Engineer: This site combines helices bearing nonpolar and charged side chains with an exposed strand. How does a nanobody satisfy both? The target is a YCII-related domain-containing protein from Flaviaesturariibacter.

Target sequence: MFLINLTYRVAPDEVDRHLDAHRVFLERGYADGHFICSGPKAPRTGGIILARGDYDSIMRLIAEDPFYVHSVAEYHLQEFQPTMWAKGFDLTPGPSPGGEG

Starting nanobody: QVQLVESGGSLVQPGGSLRLSCAASGRTSSIVSMGWFRQAPGKEREFVAAIIWVAGAPNYADSAKGRFTLSRDNTKNTVYLQMNSLKPDDTAVYYCAAIDRSHGVVFGGNYAYWGQGTQVTVSS

The two are predicted to dock like this:
Amino acid sequence: MFLINLTYRVAPDEVDRHLDAHRVFLERGYADGHFICSGPKAPRTGGIILARGDYDSIMRLIAEDPFYVHSVAEYHLQEFQPTMWAKGFDLTPGPSPGGEG
Amino acid sequence: QVQLVESGGSLVQPGGSLRLSCAASGRTSSIVSMGWFRQAPGKEREFVAAIIWVAGAPNYADSAKGRFTLSRDNTKNTVYLQMNSLKPDDTAVYYCAAIDRSHGVVFGGNYAYWGQGTQVTVSS
């Protein structure tokens, strides 16, 4: 799993100019099953996206983000392996690649 | 460990064109993004363009949009900056830079690897 950490490089007015397009990007990420949750930081210095997928798939998604295309944000990607989660929130990846048949 | 070597910097007249190249060697499979920065005398280094390697998707500073084109050649681990309609304000040392996977940064942060720079001079 990946934590995608966005830090804004531009003033809030410039962020807002691209925000609707960024939300359309987020909707695609949710629809294809990559994005689990996302939201603005507090204070509003950026955003966080919690995602699953392989590294290359996540990188290709970032490249589609209007915030990337328009240089709105810096991106930091932290990979982690969830081993614990709340009841009803299974964050494990899909079937393991090591489960060969 | 990645090494970056730039080439193509030259003296050119206003309105002219140049193509810069940056070849990466070493542990190039770890490269996440590559890009170009420039620094004019007495100014801070500024972002010009960068590409997320796996997607081939470039991003440009406002000063570069419409005039510069960043592309890659996967087989040579090389990025190219095609600069058209050059102006005296484009005069600078152009640096190639790269981010690798081990730093977590994908775009916009501190670049881990830097070339020696190549001089571009736009003057009549």
């Amino acid at each position: 799993m990946f934590l995608i950490n966005l830090t804004y490089r531009v003033a809030p007015d410039e962020v807002d100019r691209h925000l609707d397009a960024h939300r359309v990007f987020l909707e695609r990420g949710y629809a294809d099953g990559h994005f689990i949750c996302s939201g603005p930081k507090a204070p509003r210095t950026g955003g966080i996206i919690l995602a699953r997928g392989d590294y290359d798939s996540i990188m290709r998604l970032i490249a589609e983000d209007p915030f990337y295309v328009h240089s709105v944000a810096e991106y930091h990607l932290q990979e982690f392996q969830p081993t614990m989660w709340a009841k009803g929130f299974d964050l494990t990846p899909g079937p393991s690649p090591g489960g060969e048949g | 460990q990645v090494q970056l070597v730039e080439s193509g910097g030259s003296l050119v007249q206003p309105g002219g064109s140049l193509r810069l190249s940056c070849a990466a060697s070493g542990r190039t499979s770890s490269i996440v993004s590559m890009g170009w920065f420039r620094q004019a005398p007495g100014k801070e280094r500024e972002f010009v363009a960068a590409i997320i390697w796996v997607a081939g998707a470039p991003n440009y500073a406002d000063s570069a949009k419409g005039r510069f084109t960043l592309s890659r050649d996967n087989t040579k681990n090389t990025v190219y900056l095609q600069m058209n309609s050059l102006k005296p304000d484009d005069t600078a040392v152009y640096y190639c830079a790269a981010i690798d996977r081990s730093h977590g940064v994908v775009f916009g942060g501190n670049y881990a690897y830097w070339g020696q720079g190549t001089q571009v001079t736009v003057s009549s």

Analyst: It starts with CDR2 against the helices and CDR3 along the strand. All structures and outcomes here are computed, not measured. Numbering runs sequentially along each chain, without an antibody scheme.

Engineer: Each mutant is compared with the working design, the best so far. What does R101G/H103Y do in CDR3?

Analyst: Predicted affinity decreases. Binder R101 packs against target Y55 and forms a salt bridge with target E79; glycine loses the bridge and hardly reaches Y55. At position 103, histidine only grazes target H76 and tyrosine finds no stable partner. The lost arginine contacts are the likelier cause.

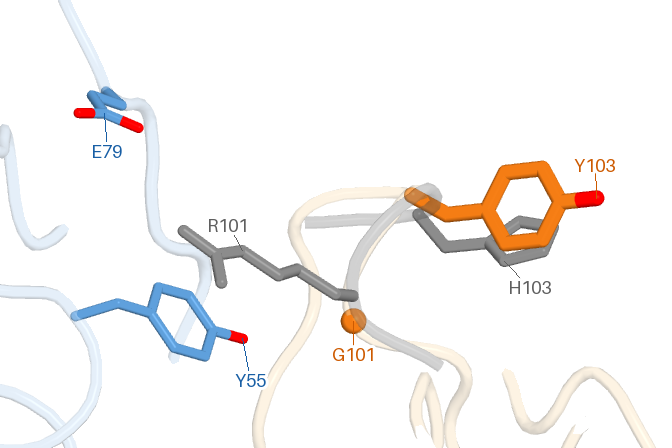
R101G/H103Y near target Y55 and E79, with old side chains gray, new ones orange and target residues blue. Each close-up shows one of several predicted models, with close polar atoms joined by dashes; a bond that most other predictions lack is treated as absent in the text.

Engineer: And I52W/P58F in CDR2?

Analyst: Predicted affinity decreases sharply, and no reliable binding geometry emerges. Binder I52 nestles among target M59, I62, A63 and Y68, where tryptophan may be too bulky. Binder P58 has little contact, but replacing it could alter the loop's shape.

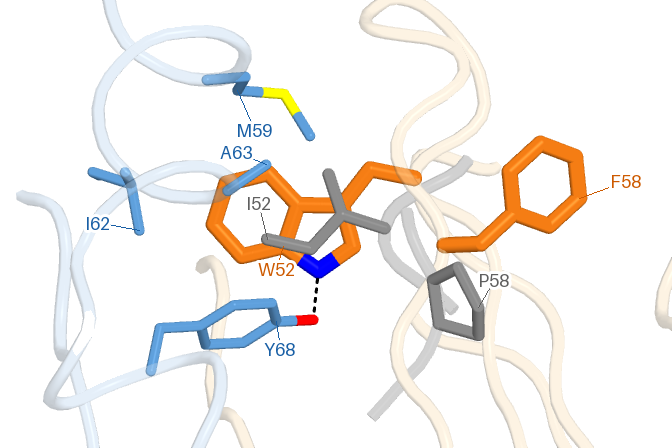
I52W/P58F with target M59, I62, A63 and Y68.

Engineer: What about A55L/G108S, one in each loop?

Analyst: This is expected to reduce affinity greatly. Binder A55 rests against target R60, while binder G108 skims target R9 and E74. The mutant cannot be placed with confidence, so crowding by the larger residues is only a guess.

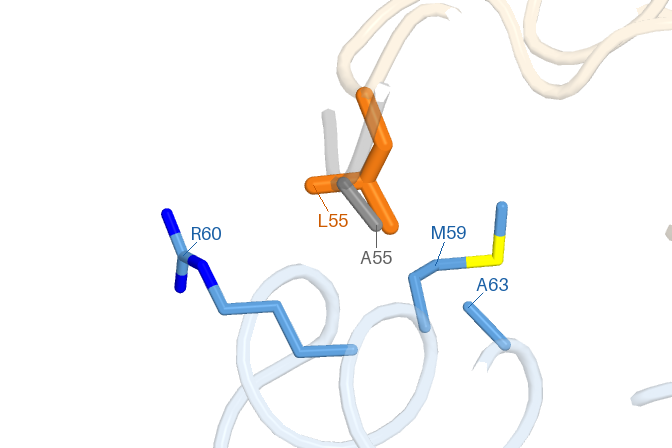
A55L with target M59, R60 and A63.

Engineer: How does V54L/N59D fare?

Analyst: Predicted affinity decreases steeply, again without a dependable pose. Binder V54 lies against target D56 and R60. Binder N59 hydrogen-bonds to target S71 and the backbone of Y68 and V69. Aspartate cannot donate hydrogen bonds as that amide can, which may matter.

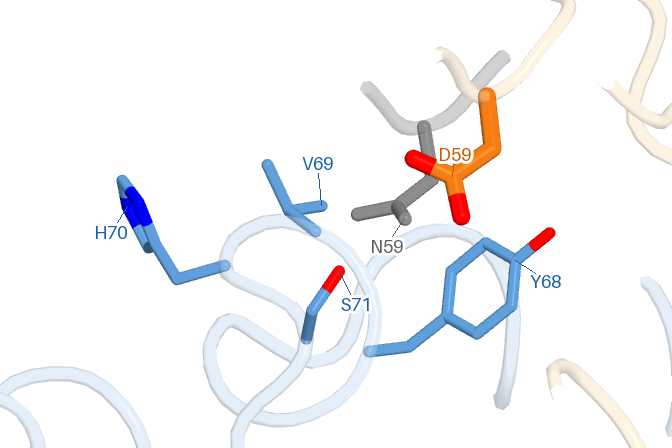
N59D with target Y68, V69, H70 and S71.

Engineer: And I52V/N59L?

Analyst: The pair is expected to reduce affinity substantially, and the docking is uncertain. Valine offers less surface to the nonpolar patch around target I62, and leucine cannot make asparagine's side-chain hydrogen bonds. Either could be responsible.

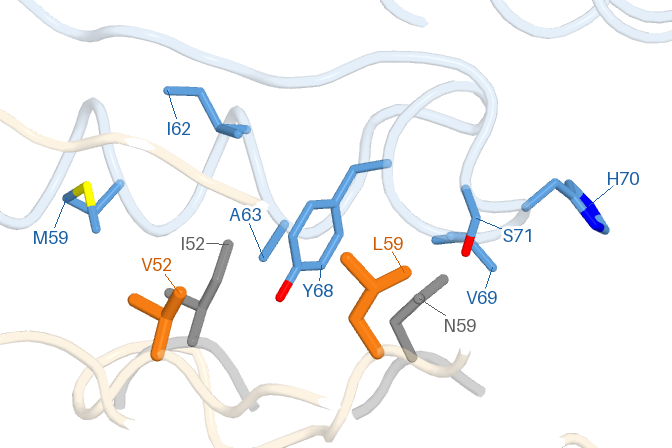
I52V/N59L with target M59, I62, A63, Y68, V69, H70 and S71.

Engineer: What happens with R101K/F107L in CDR3?

Analyst: Predicted affinity increases, and this becomes the working design. Binder K101 still leans on target Y55 but lacks the E79 salt bridge. Binder L107 trades phenylalanine's contact with target Y68 for target M59, keeping its packing and backbone pairing with target Y75. Binder N59 loses its bond to target S71. Leucine may fit well enough to outweigh these losses, though neither substitution is isolated.

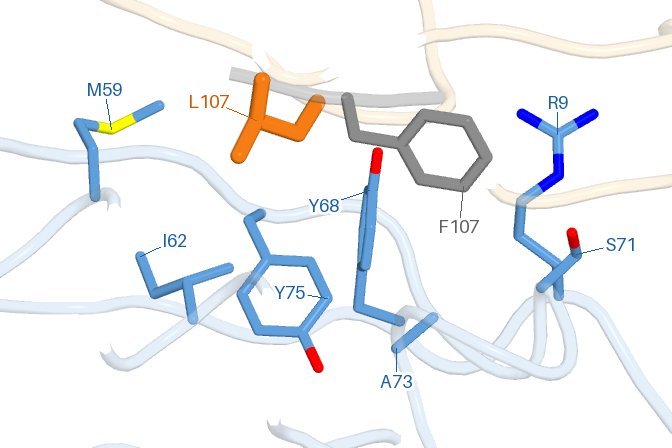
F107L with target R9, M59, I62, Y68, S71, A73 and Y75.

Engineer: From there, V106N/G108P?

Analyst: Predicted affinity decreases markedly. Binder position 106 touches target H76 as either residue. Binder G108 now has a backbone hydrogen bond to target R9, which proline exchanges for packing on target E74. Binder L107 also stops packing against target Y75, suggesting that the rigid proline distorts the loop.

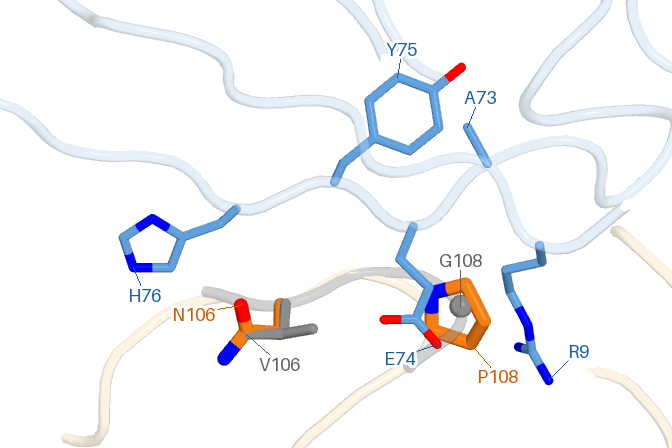
V106N/G108P with target R9, A73, E74, Y75 and H76.

Engineer: What about N59D/V106F?

Analyst: A large decrease in affinity is predicted. Binder D59 bonds to target S71 but loses asparagine's bond to the target Y68 backbone and its contact with V69. Binder F106, like valine, meets target H76. Binder A55 and A57 lose their packing on target R60 and A63, so CDR2 seems to be unseated.

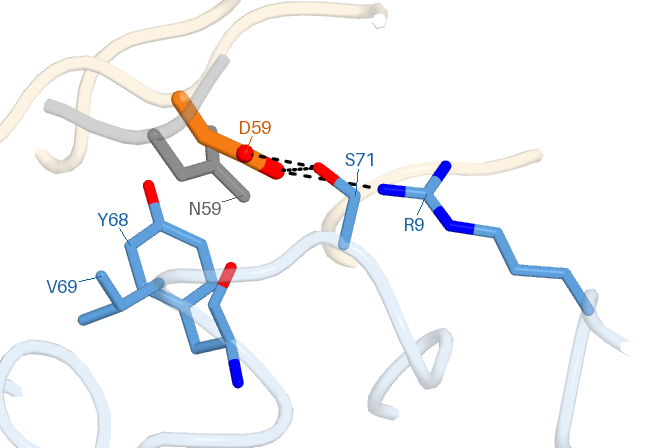
N59D with target R9, Y68, V69 and S71.

Engineer: And V54I/V105I?

Analyst: Predicted affinity is essentially unchanged, so the working design stays. Binder I54 keeps valine's contacts with target D56 and R60 and adds a backbone hydrogen bond to R60. Binder I105 retains its backbone pairing with target L77 and adds packing against target Y55 and L77. These extra contacts bring no evident benefit.

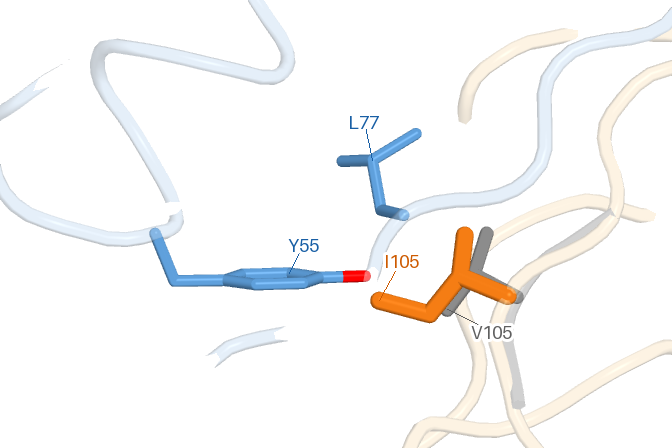
V105I with target Y55 and L77.

Engineer: How about V54I/G108P?

Analyst: This mutant is expected to reduce affinity. Binder position 54 keeps its packing partners. Proline again swaps the bond to target R9 for contact with E74, and binder L107 again loses its packing on target Y75. That recurring pattern points toward the proline.

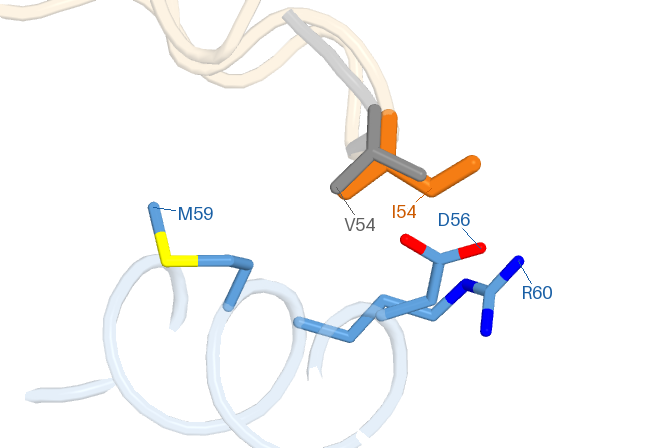
V54I with target D56, M59 and R60.

Engineer: What does A55R/N59G do?

Analyst: Predicted affinity decreases heavily, with no trustworthy pose. Arginine replaces an alanine that touches target R60, so the like charges may repel. Glycine removes the side chain that holds binder position 59 against target Y68 and V69.

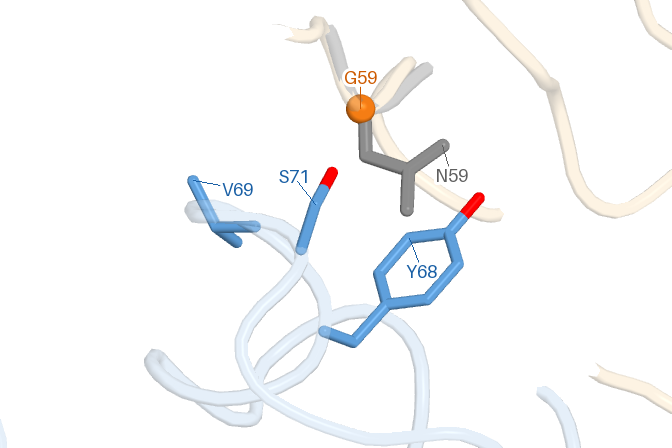
N59G, laid onto the earlier design's pose, with target Y68, V69 and S71.

Engineer: And A55L/G108S on the present working design?

Analyst: It is expected to reduce affinity greatly. Binder S108 preserves the backbone bond to target R9, but binder L55 packs on target M59 instead of R60. Binder V32, I52 and A57 lose contact with target M59, I62 and A63, respectively. The leucine plausibly pushes its neighbors off the helix.

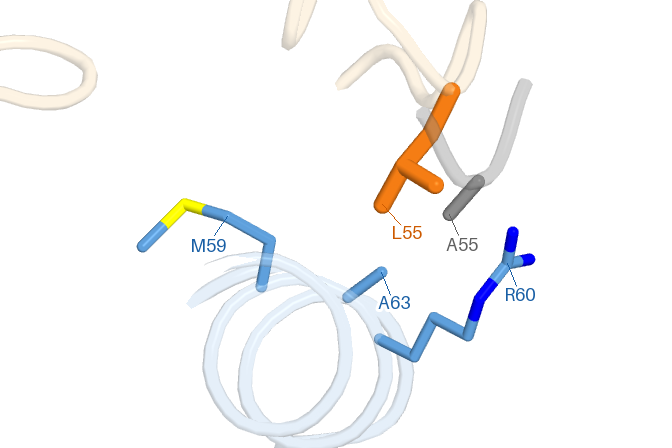
A55L with target M59, R60 and A63.

Engineer: What about A57M/G104S?

Analyst: Predicted affinity increases, and both substitutions are carried forward. Binder M57 keeps alanine's packing on target A63 and backbone bond to target Y68. Where glycine only brushes the strand, binder S104 hydrogen-bonds to target H76 and Q78. Nearby, binder S102 gains a backbone bond to target Y55, and binder H103 to target Q78 and E79. This network may outweigh the backbone bonds lost from binder I52 to target Y68 and binder G108 to target R9, but methionine could also contribute.

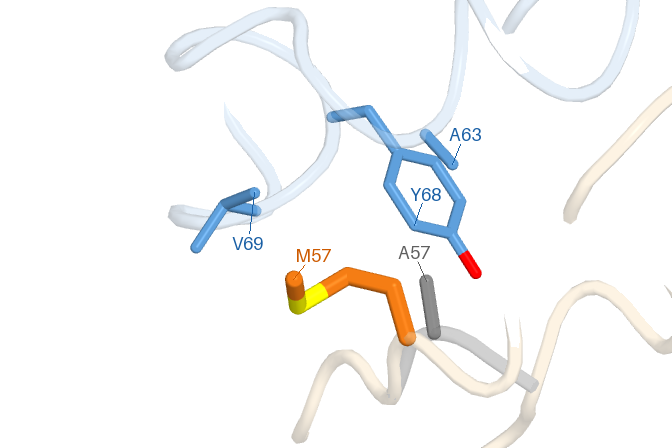
A57M with target A63, Y68 and V69.

Engineer: How does V54I/V105I behave in this background?

Analyst: Here it is expected to enhance affinity, and it joins the working design. Binder I54 still packs on target D56 and R60, though without valine's backbone bond to R60. Binder I105 keeps its hold on target L77 and also reaches target M59. Binder I52 regains its bond to target Y68, and binder M57 now packs on that tyrosine. The same pair was neutral earlier, so its value appears to depend on the neighboring residues.

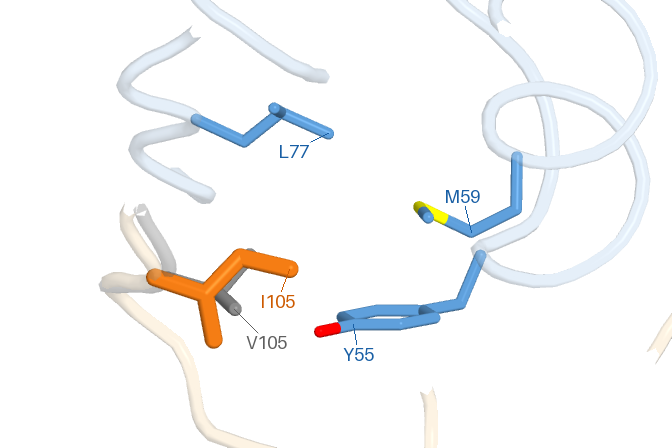
V105I with target Y55, M59 and L77.

Engineer: And I52V/I54G?

Analyst: Predicted affinity decreases sharply. Binder V52 loses target I62 and the backbone bond to Y68, while binder G54 leaves target D56 and scarcely meets R60. Binder M57 lets go of target A63 and Y68. Binder G108 recovers its bond to target R9, but this apparently cannot offset the thinner CDR2 packing.

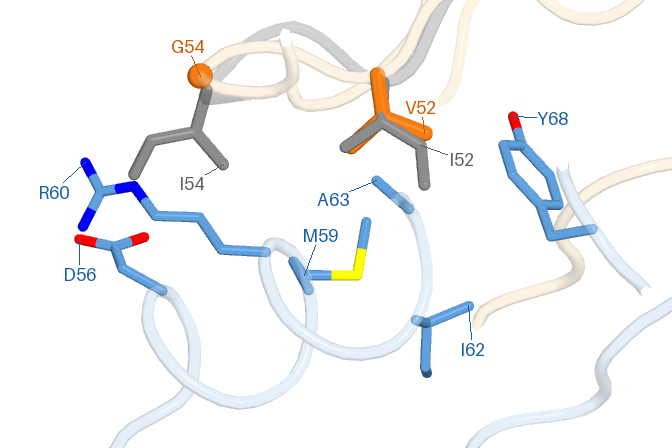
I52V/I54G with target D56, M59, R60, I62, A63 and Y68.

Engineer: What about I54L/N59Y?

Analyst: The pair is expected to reduce affinity considerably, and no convincing pose forms. Leucine changes the branching against target D56 and R60, while tyrosine puts a large ring where asparagine bonds to the target Y68 backbone. Either may fit poorly.

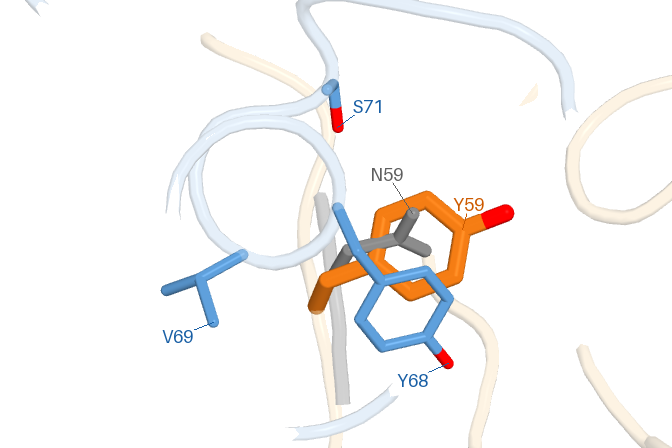
N59Y with target Y68, V69 and S71.

Engineer: Which design is best overall?

Analyst: The one carrying V54I/A57M/R101K/G104S/V105I/F107L. Its predicted affinity is far above that of the start, and its interface is modelled with confidence.

Final sequence: QVQLVESGGSLVQPGGSLRLSCAASGRTSSIVSMGWFRQAPGKEREFVAAIIWIAGMPNYADSAKGRFTLSRDNTKNTVYLQMNSLKPDDTAVYYCAAIDKSHSIVLGGNYAYWGQGTQVTVSS

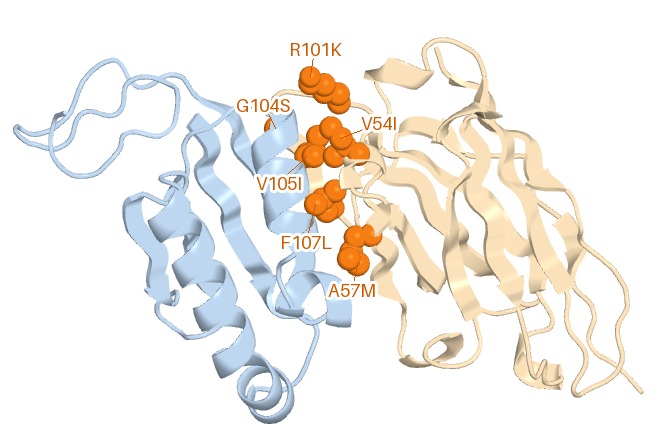
The final complex, with the target pale blue, the binder pale orange and side chains that differ from the start as orange spheres.

Engineer: What does this target want from a binder?

Analyst: On the helices, the predictions favor nonpolar side chains: binder V32 against target Y55 and M59, I52 among target M59, I62, A63 and Y68, I54 against target D56 and R60, and M57 over target A63, Y68 and V69. Binder N59 supplies an amide for the target Y68 backbone.

Along the strand, they favor backbone pairing from binder H103, I105 and L107 to target E79, L77 and Y75, with those two aliphatic side chains also reaching target M59. A small hydroxyl at binder 104 suits target H76 and Q78. Lysine at binder 101 covers target Y55 without needing a salt bridge.

They disfavor replacing binder N59, enlarging A55, shrinking or greatly enlarging I52, and placing proline at 108. Each of those changes comes with a second substitution, so the warnings rest on recurring patterns rather than isolated effects.